The starting design is an antibody Fv modelled against the ferrous iron transporter FeoA-like domain-containing protein from Erysipelotrichaceae, with loops from both its heavy chain (HC) and light chain (LC) resting on the target.

Target sequence: MPLIFVKPLENCVITKIRGQDKDLKHLRSLGLIERTPVRVLQSCRRNMIIEIRSSRLALDSRLAKRIEVELTD

Starting design: VH: EVQLVQSGAEVKKPGSSVKVSCKASGYTFTDTYIHWVRQAPGQGLEWIGEINPSDGETNYNQKFKDRATLTVDKSTSTAYMELSSLRSEDTAVYYCARVPDEDPDTFGFDIWGQGTLVTVSS VL: DIQMTQSPSSVSASVGDRVTITCKASQGIRIGLAWYQQKPGKSPKLLIYAGNNLASGVPSRFSDSGSGTDFTLTISSLQPEDFATYFCQQFYSSTRTFGGGTKVEIK

Numbering runs sequentially along each chain, not by an antibody scheme. The third HC loop lies across target I4, F5, R45, S61, R62, K65 and R66, while the first two reach target K16 and R18. The LC meets target M1, F5, K7, E10 and R45. All structures and binding effects here, however plausible, are computed rather than measured.

## Variant 1

HC Y33E, HC P104D and LC R30T come together. The tyrosine rests on target R18 and the proline on target S61 and R62. The arginine lies against target M1, F5 and K7, hydrogen-bonds to the F5 backbone and forms a salt bridge with E10.

Predicted affinity falls sharply, and the start remains the current lead. No reliable binding arrangement emerges, so the damage cannot be traced to any one substitution.

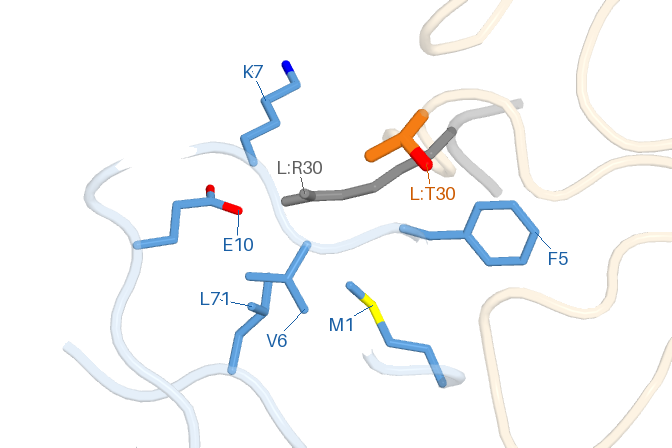
LC R30T, with the old side chain gray, the new one orange, and target residues including F5, K7 and E10 blue. In every panel, a dashed line is a polar contact in that particular model; the text follows the consensus of the predictions, so the two can differ.

## Variant 2

LC R30Y replaces the same arginine, LC I31N replaces a side chain resting on target F5, and LC S94N alters one that grazes target R18.

The set is predicted to be severely damaging, and the model cannot place the antibody with confidence. Losing both charge pairing and nonpolar contact around target F5 may be responsible.

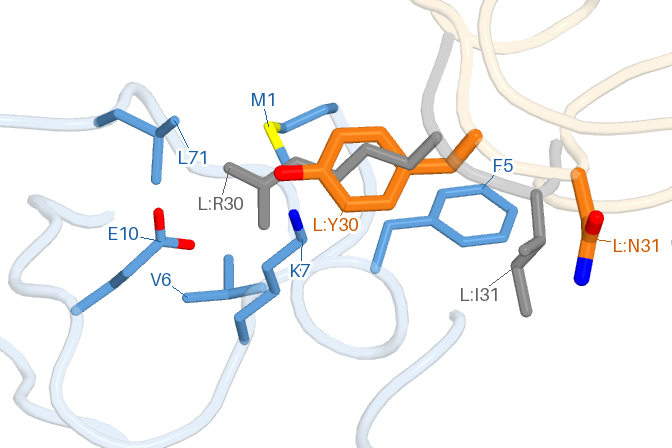
LC R30Y and I31N beside target M1, F5, K7 and E10.

## Variant 3

HC P104E changes the proline on target S61 and R62, and HC F107Y adds a hydroxyl to the ring against target I4, F5 and K65. LC Y49F alters a framework residue with no consistent target contact.

The combination is predicted to be tolerated but is not carried forward. HC Y107 keeps target I4 and K65 but not F5, while HC E104 finds no lasting partner. HC D103 and T106 lose their backbone hydrogen bonds to target K65, perhaps offset by a new bond from HC Y33 to the target G19 backbone.

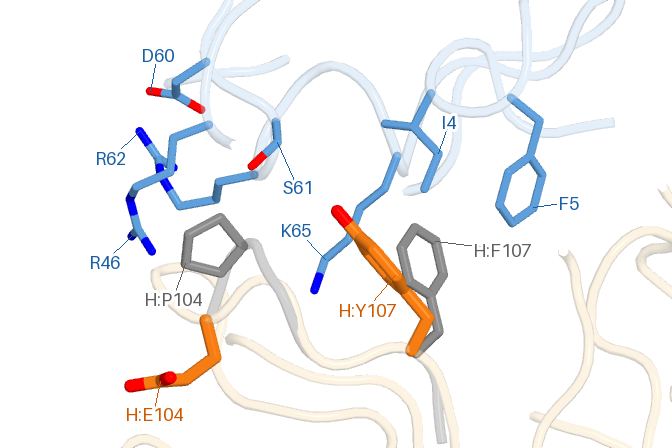
HC F107Y and P104E near target I4, F5, S61, R62 and K65.

## Variant 4

HC D105Q neutralizes the partner of target R45, and LC R30F puts a nonpolar ring in place of the arginine that engages target F5 and E10.

Computed binding goes down, and no dependable complex results. Each substitution removes a charge used in a salt bridge, a plausible cause.

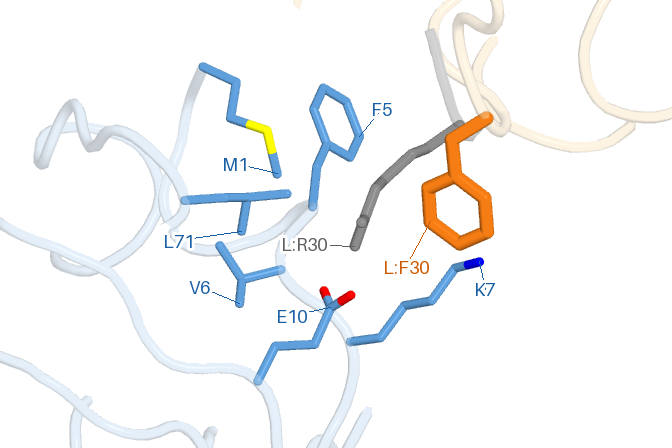
LC R30F beside target M1, F5, K7 and E10.

## Variant 5

LC G32I puts a branched hydrocarbon side chain where glycine only brushes target F5.

This is predicted to improve binding, and the variant becomes the current lead. LC I32 settles against target M1 and F5, and LC A50 now meets F5 too. Covering this nonpolar patch apparently outweighs the losses: LC R30 packing against target F5, and the salt bridges from HC E57 and D101 to target K16 and R66, respectively.

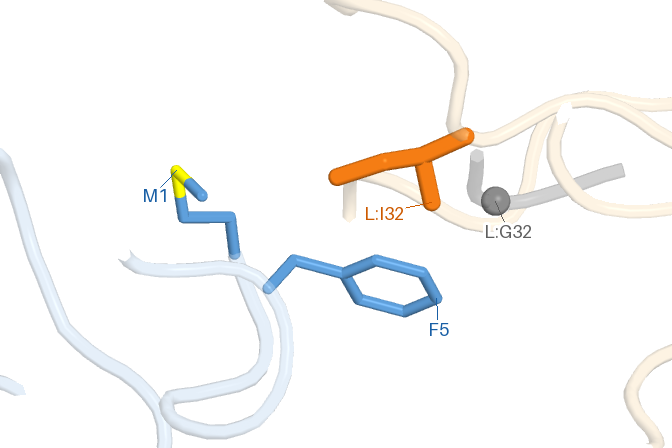
LC G32I with target M1 and F5.

## Variant 6

HC D101N alters a residue now just grazing target K65, LC F91M replaces a ring lying on target F5, and LC R96K swaps the positive side chain near target R18.

The variant ranks lower. LC M91 only skims target P2, LC K96 leaves the like charges close together, and HC F107 loses its packing against target I4 and K65. Flexible methionine may support this nonpolar cluster less well than a ring, though its effect is not isolated.

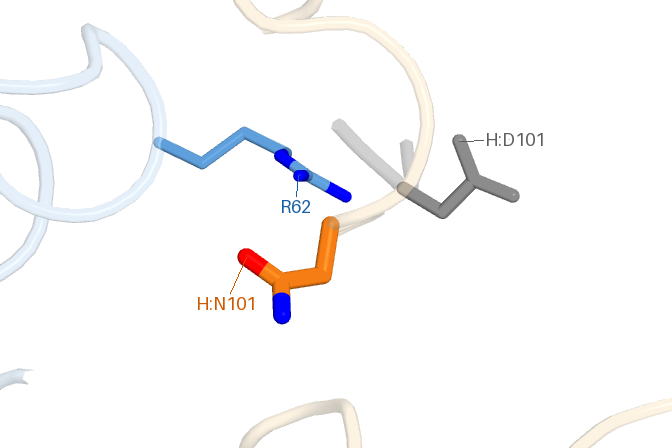
HC D101N near target R62.

## Variant 7

HC P100Y enlarges a residue in light contact with target K65, while HC F107V shrinks the one spanning target I4, F5 and K65.

The pair is predicted to impair binding. HC V107 reaches only target F5, and HC Y100 adds no firm contact. HC D101 gains packing against target R62, but losses elsewhere include the salt bridge from HC D105 to target R45. Valine is probably too short to do the ring's job.

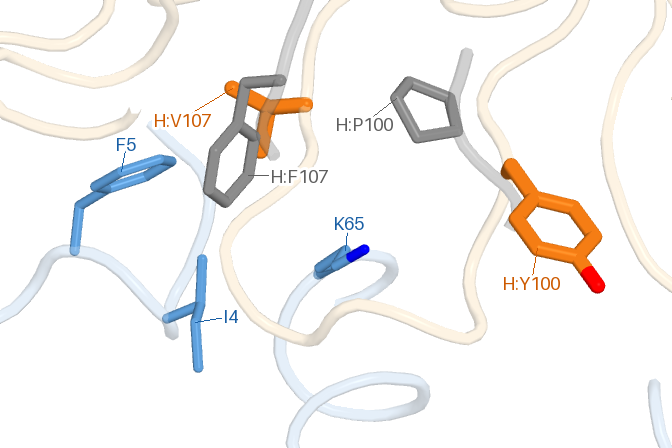
HC F107V and P100Y with target I4, F5 and K65.

## Variant 8

HC D105Q again removes the charge paired with target R45, and LC I32F enlarges the side chain against target M1 and F5.

Computed binding goes down steeply, with no trustworthy structure to inspect. A rigid ring may not fit where isoleucine does, but the missing charge could also contribute.

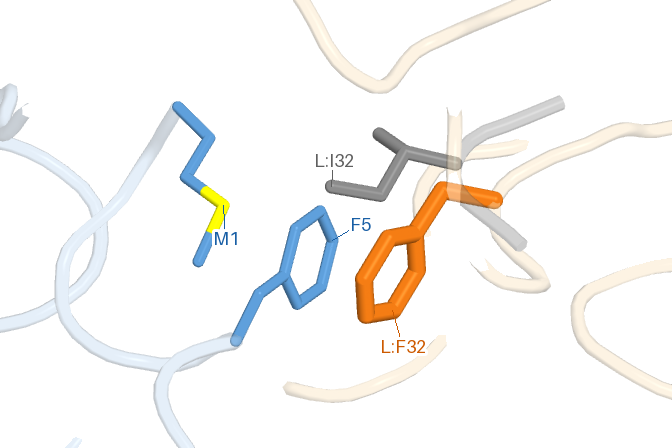
LC I32F with target M1 and F5.

## Variant 9

HC E50R reverses the charge paired with target R18. LC S94N changes a serine that, in the current lead, brushes target E68.

Predicted affinity falls. The antibody shifts: HC R50 and LC R96 pair with target E68, LC N94 makes only glancing contacts, and HC D105 loses its salt bridge to target R45. Repulsion between the new arginine and target R18 may drive the move.

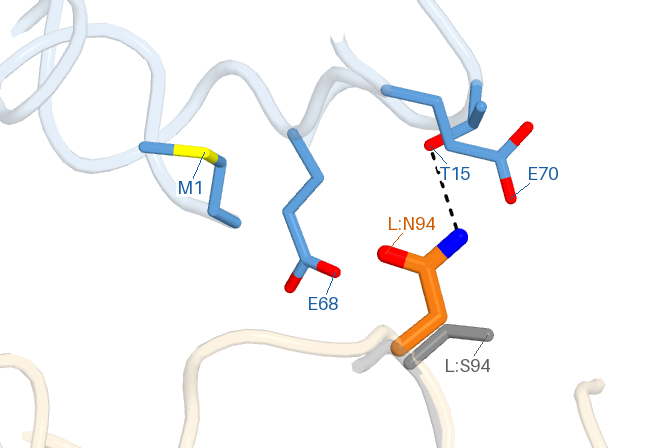
LC S94N near target M1, T15, E68 and E70, with the old binder overlaid on the new pose.

## Variant 10

HC D55N neutralizes a residue at the fringe of target G19, Q20 and D21. HC T106L changes one in faint contact with target K65.

The pair is predicted to be advantageous and joins LC G32I in the current lead. The HC L106 backbone hydrogen-bonds to target K65, HC D101 regains target R66, and HC F107 extends to target P2. Leucine may settle the loop, while HC N55 may ease repulsion from nearby target D21; neither can be credited alone.

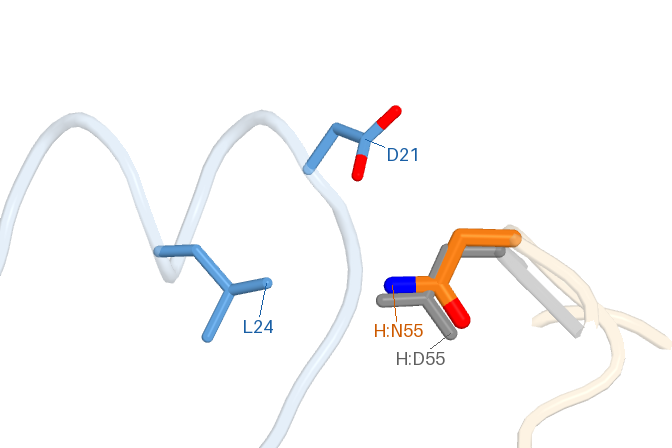
HC D55N near target D21 and L24, with the old binder overlaid on the new pose.

## Variant 11

LC A55Q puts a longer, polar side chain at a position with no persistent target contact.

Computed binding is essentially unchanged, and the current lead stays. Glutamine finds no partner either, which likely explains the indifference.

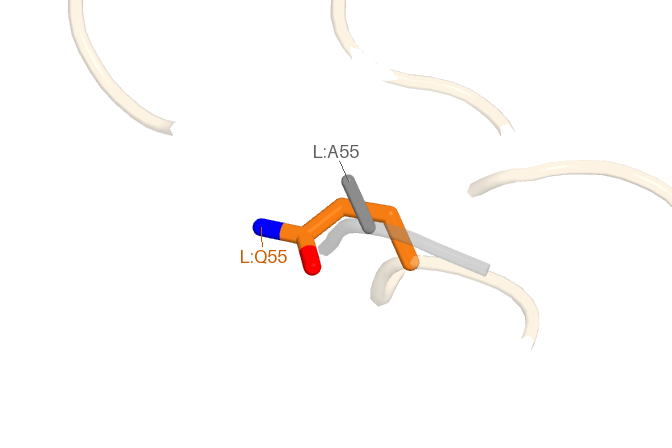
LC A55Q, with no target residue close enough to draw.

## Variant 12

HC F107W enlarges the ring against target P2, I4, F5 and K65. LC R30E reverses the charge of the residue engaging target M1, E10 and the F5 backbone.

The variant ranks far lower. HC W107 keeps only target F5 and K65, LC E30 merely rests on F5, and HC P100 and L106 lose their backbone bonds to K65. Glutamate probably repels target E10, and tryptophan may distort the HC loop.

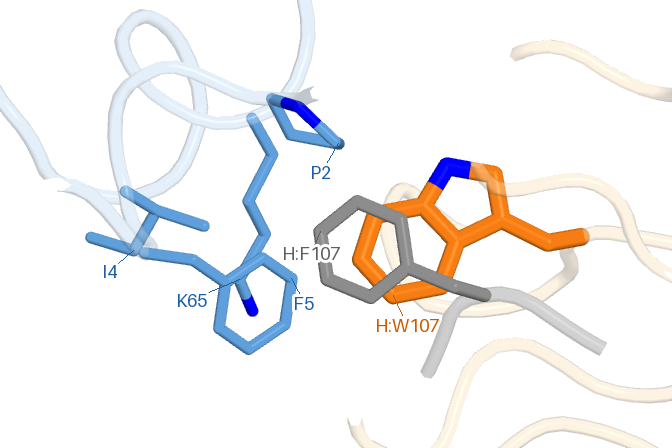
HC F107W with target P2, I4, F5 and K65.

## Variant 13

HC E102D shortens a side chain grazing target R62. HC D105Y replaces an aspartate now only loosely touching target I4 and R45, and LC F91Y adds a hydroxyl to a ring on target F5.

Predicted affinity rises, and all three enter the current lead. HC Y105 lies against target I4, F5 and R45 and hydrogen-bonds to the backbone of C44 and R45. HC D102 has no stable contact, and LC Y91 stays on target F5. HC Y105, offering both a broad ring and a polar tip, is the likeliest contributor, though it is not tested alone.

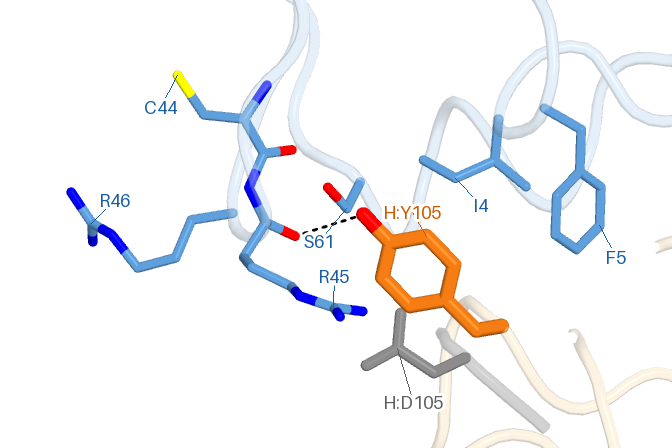
HC D105Y among target I4, F5, C44 and R45.

## Variant 14

HC N52Y replaces an asparagine bonded to the target G19 backbone. HC Y105W exchanges the tyrosine at target I4, F5, C44 and R45, and LC A50L enlarges a residue against target F5.

Together they are predicted to impair binding greatly. HC Y52 engages target G19 and Q20, and LC L50 stays on target F5. HC W105 keeps the packing but loses the bond to target C44, while HC D103 and L106 lose their backbone bonds to target K65. The added bulk may push the third HC loop out of position.

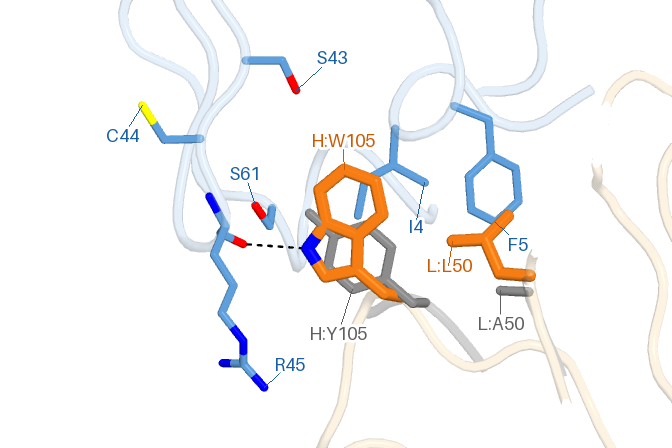
HC Y105W and LC A50L near target I4, F5, C44 and R45.

## Variant 15

LC S94R places a long, positive side chain where serine skims target E68.

It is predicted to be tolerated, without displacing the current lead. The arginine forms a salt bridge with target E68 but also approaches target R18, so attraction and repulsion may cancel.

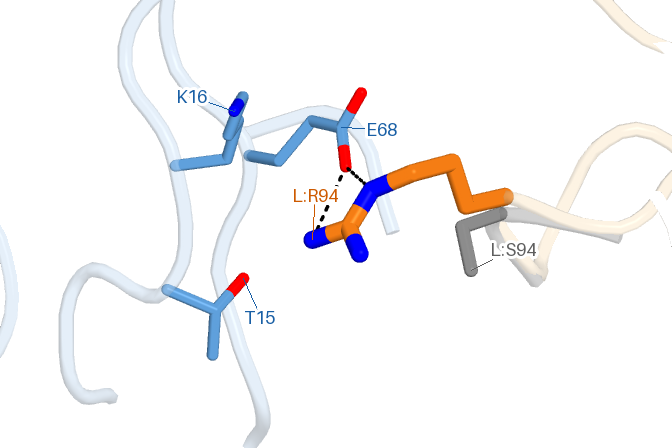
LC S94R near target T15, K16 and E68.

## What the predictions favor

The best design is variant 13, which ranks far higher than the start and has a confidently predicted interface. It carries HC D55N, E102D, D105Y and T106L, with LC G32I and F91Y.

Final design: VH: EVQLVQSGAEVKKPGSSVKVSCKASGYTFTDTYIHWVRQAPGQGLEWIGEINPSNGETNYNQKFKDRATLTVDKSTSTAYMELSSLRSEDTAVYYCARVPDDDPYLFGFDIWGQGTLVTVSS VL: DIQMTQSPSSVSASVGDRVTITCKASQGIRIILAWYQQKPGKSPKLLIYAGNNLASGVPSRFSDSGSGTDFTLTISSLQPEDFATYFCQQYYSSTRTFGGGTKVEIK

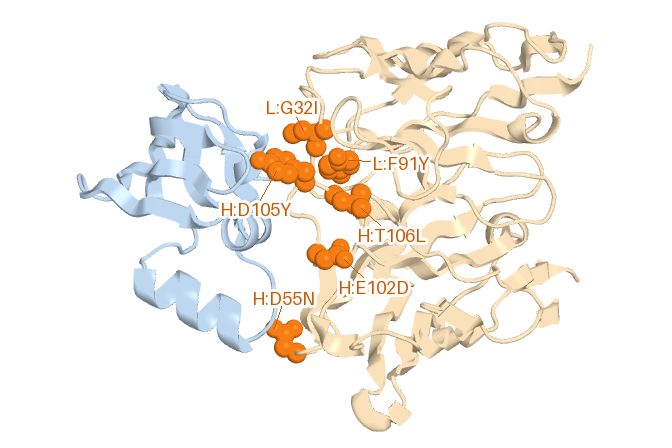
The final complex, with the target pale blue, the binder pale orange and side chains that differ from the start as orange spheres.

The predictions favor close nonpolar cover over target M1, P2, I4 and F5. Isoleucine at LC 32 is the only gain isolated by a single substitution. Around it sit small LC A50, the rings of LC Y91 and Y92, and HC F107, where tyrosine also appears tolerated. At HC 105, tyrosine combines packing with hydrogen bonds to the target backbone.

Around this patch, the models prefer complementary charges: LC R30 facing target E10, HC E50 facing target R18, and HC D101 facing target R66. The backbone of HC P100, D103 and L106 holds target K65, while HC D31, Y33 and N52 supply hydrogen bonds around target G19 and Q20.

The predictions argue against replacing LC R30, reversing the charge of HC E50, or removing the rings at HC 107 and LC 91. They also disfavor excess bulk, such as tryptophan at HC 105 or 107, phenylalanine at LC 32, tyrosine at HC 52 or leucine at LC 50. Each warning comes from combined substitutions, so individual blame remains uncertain.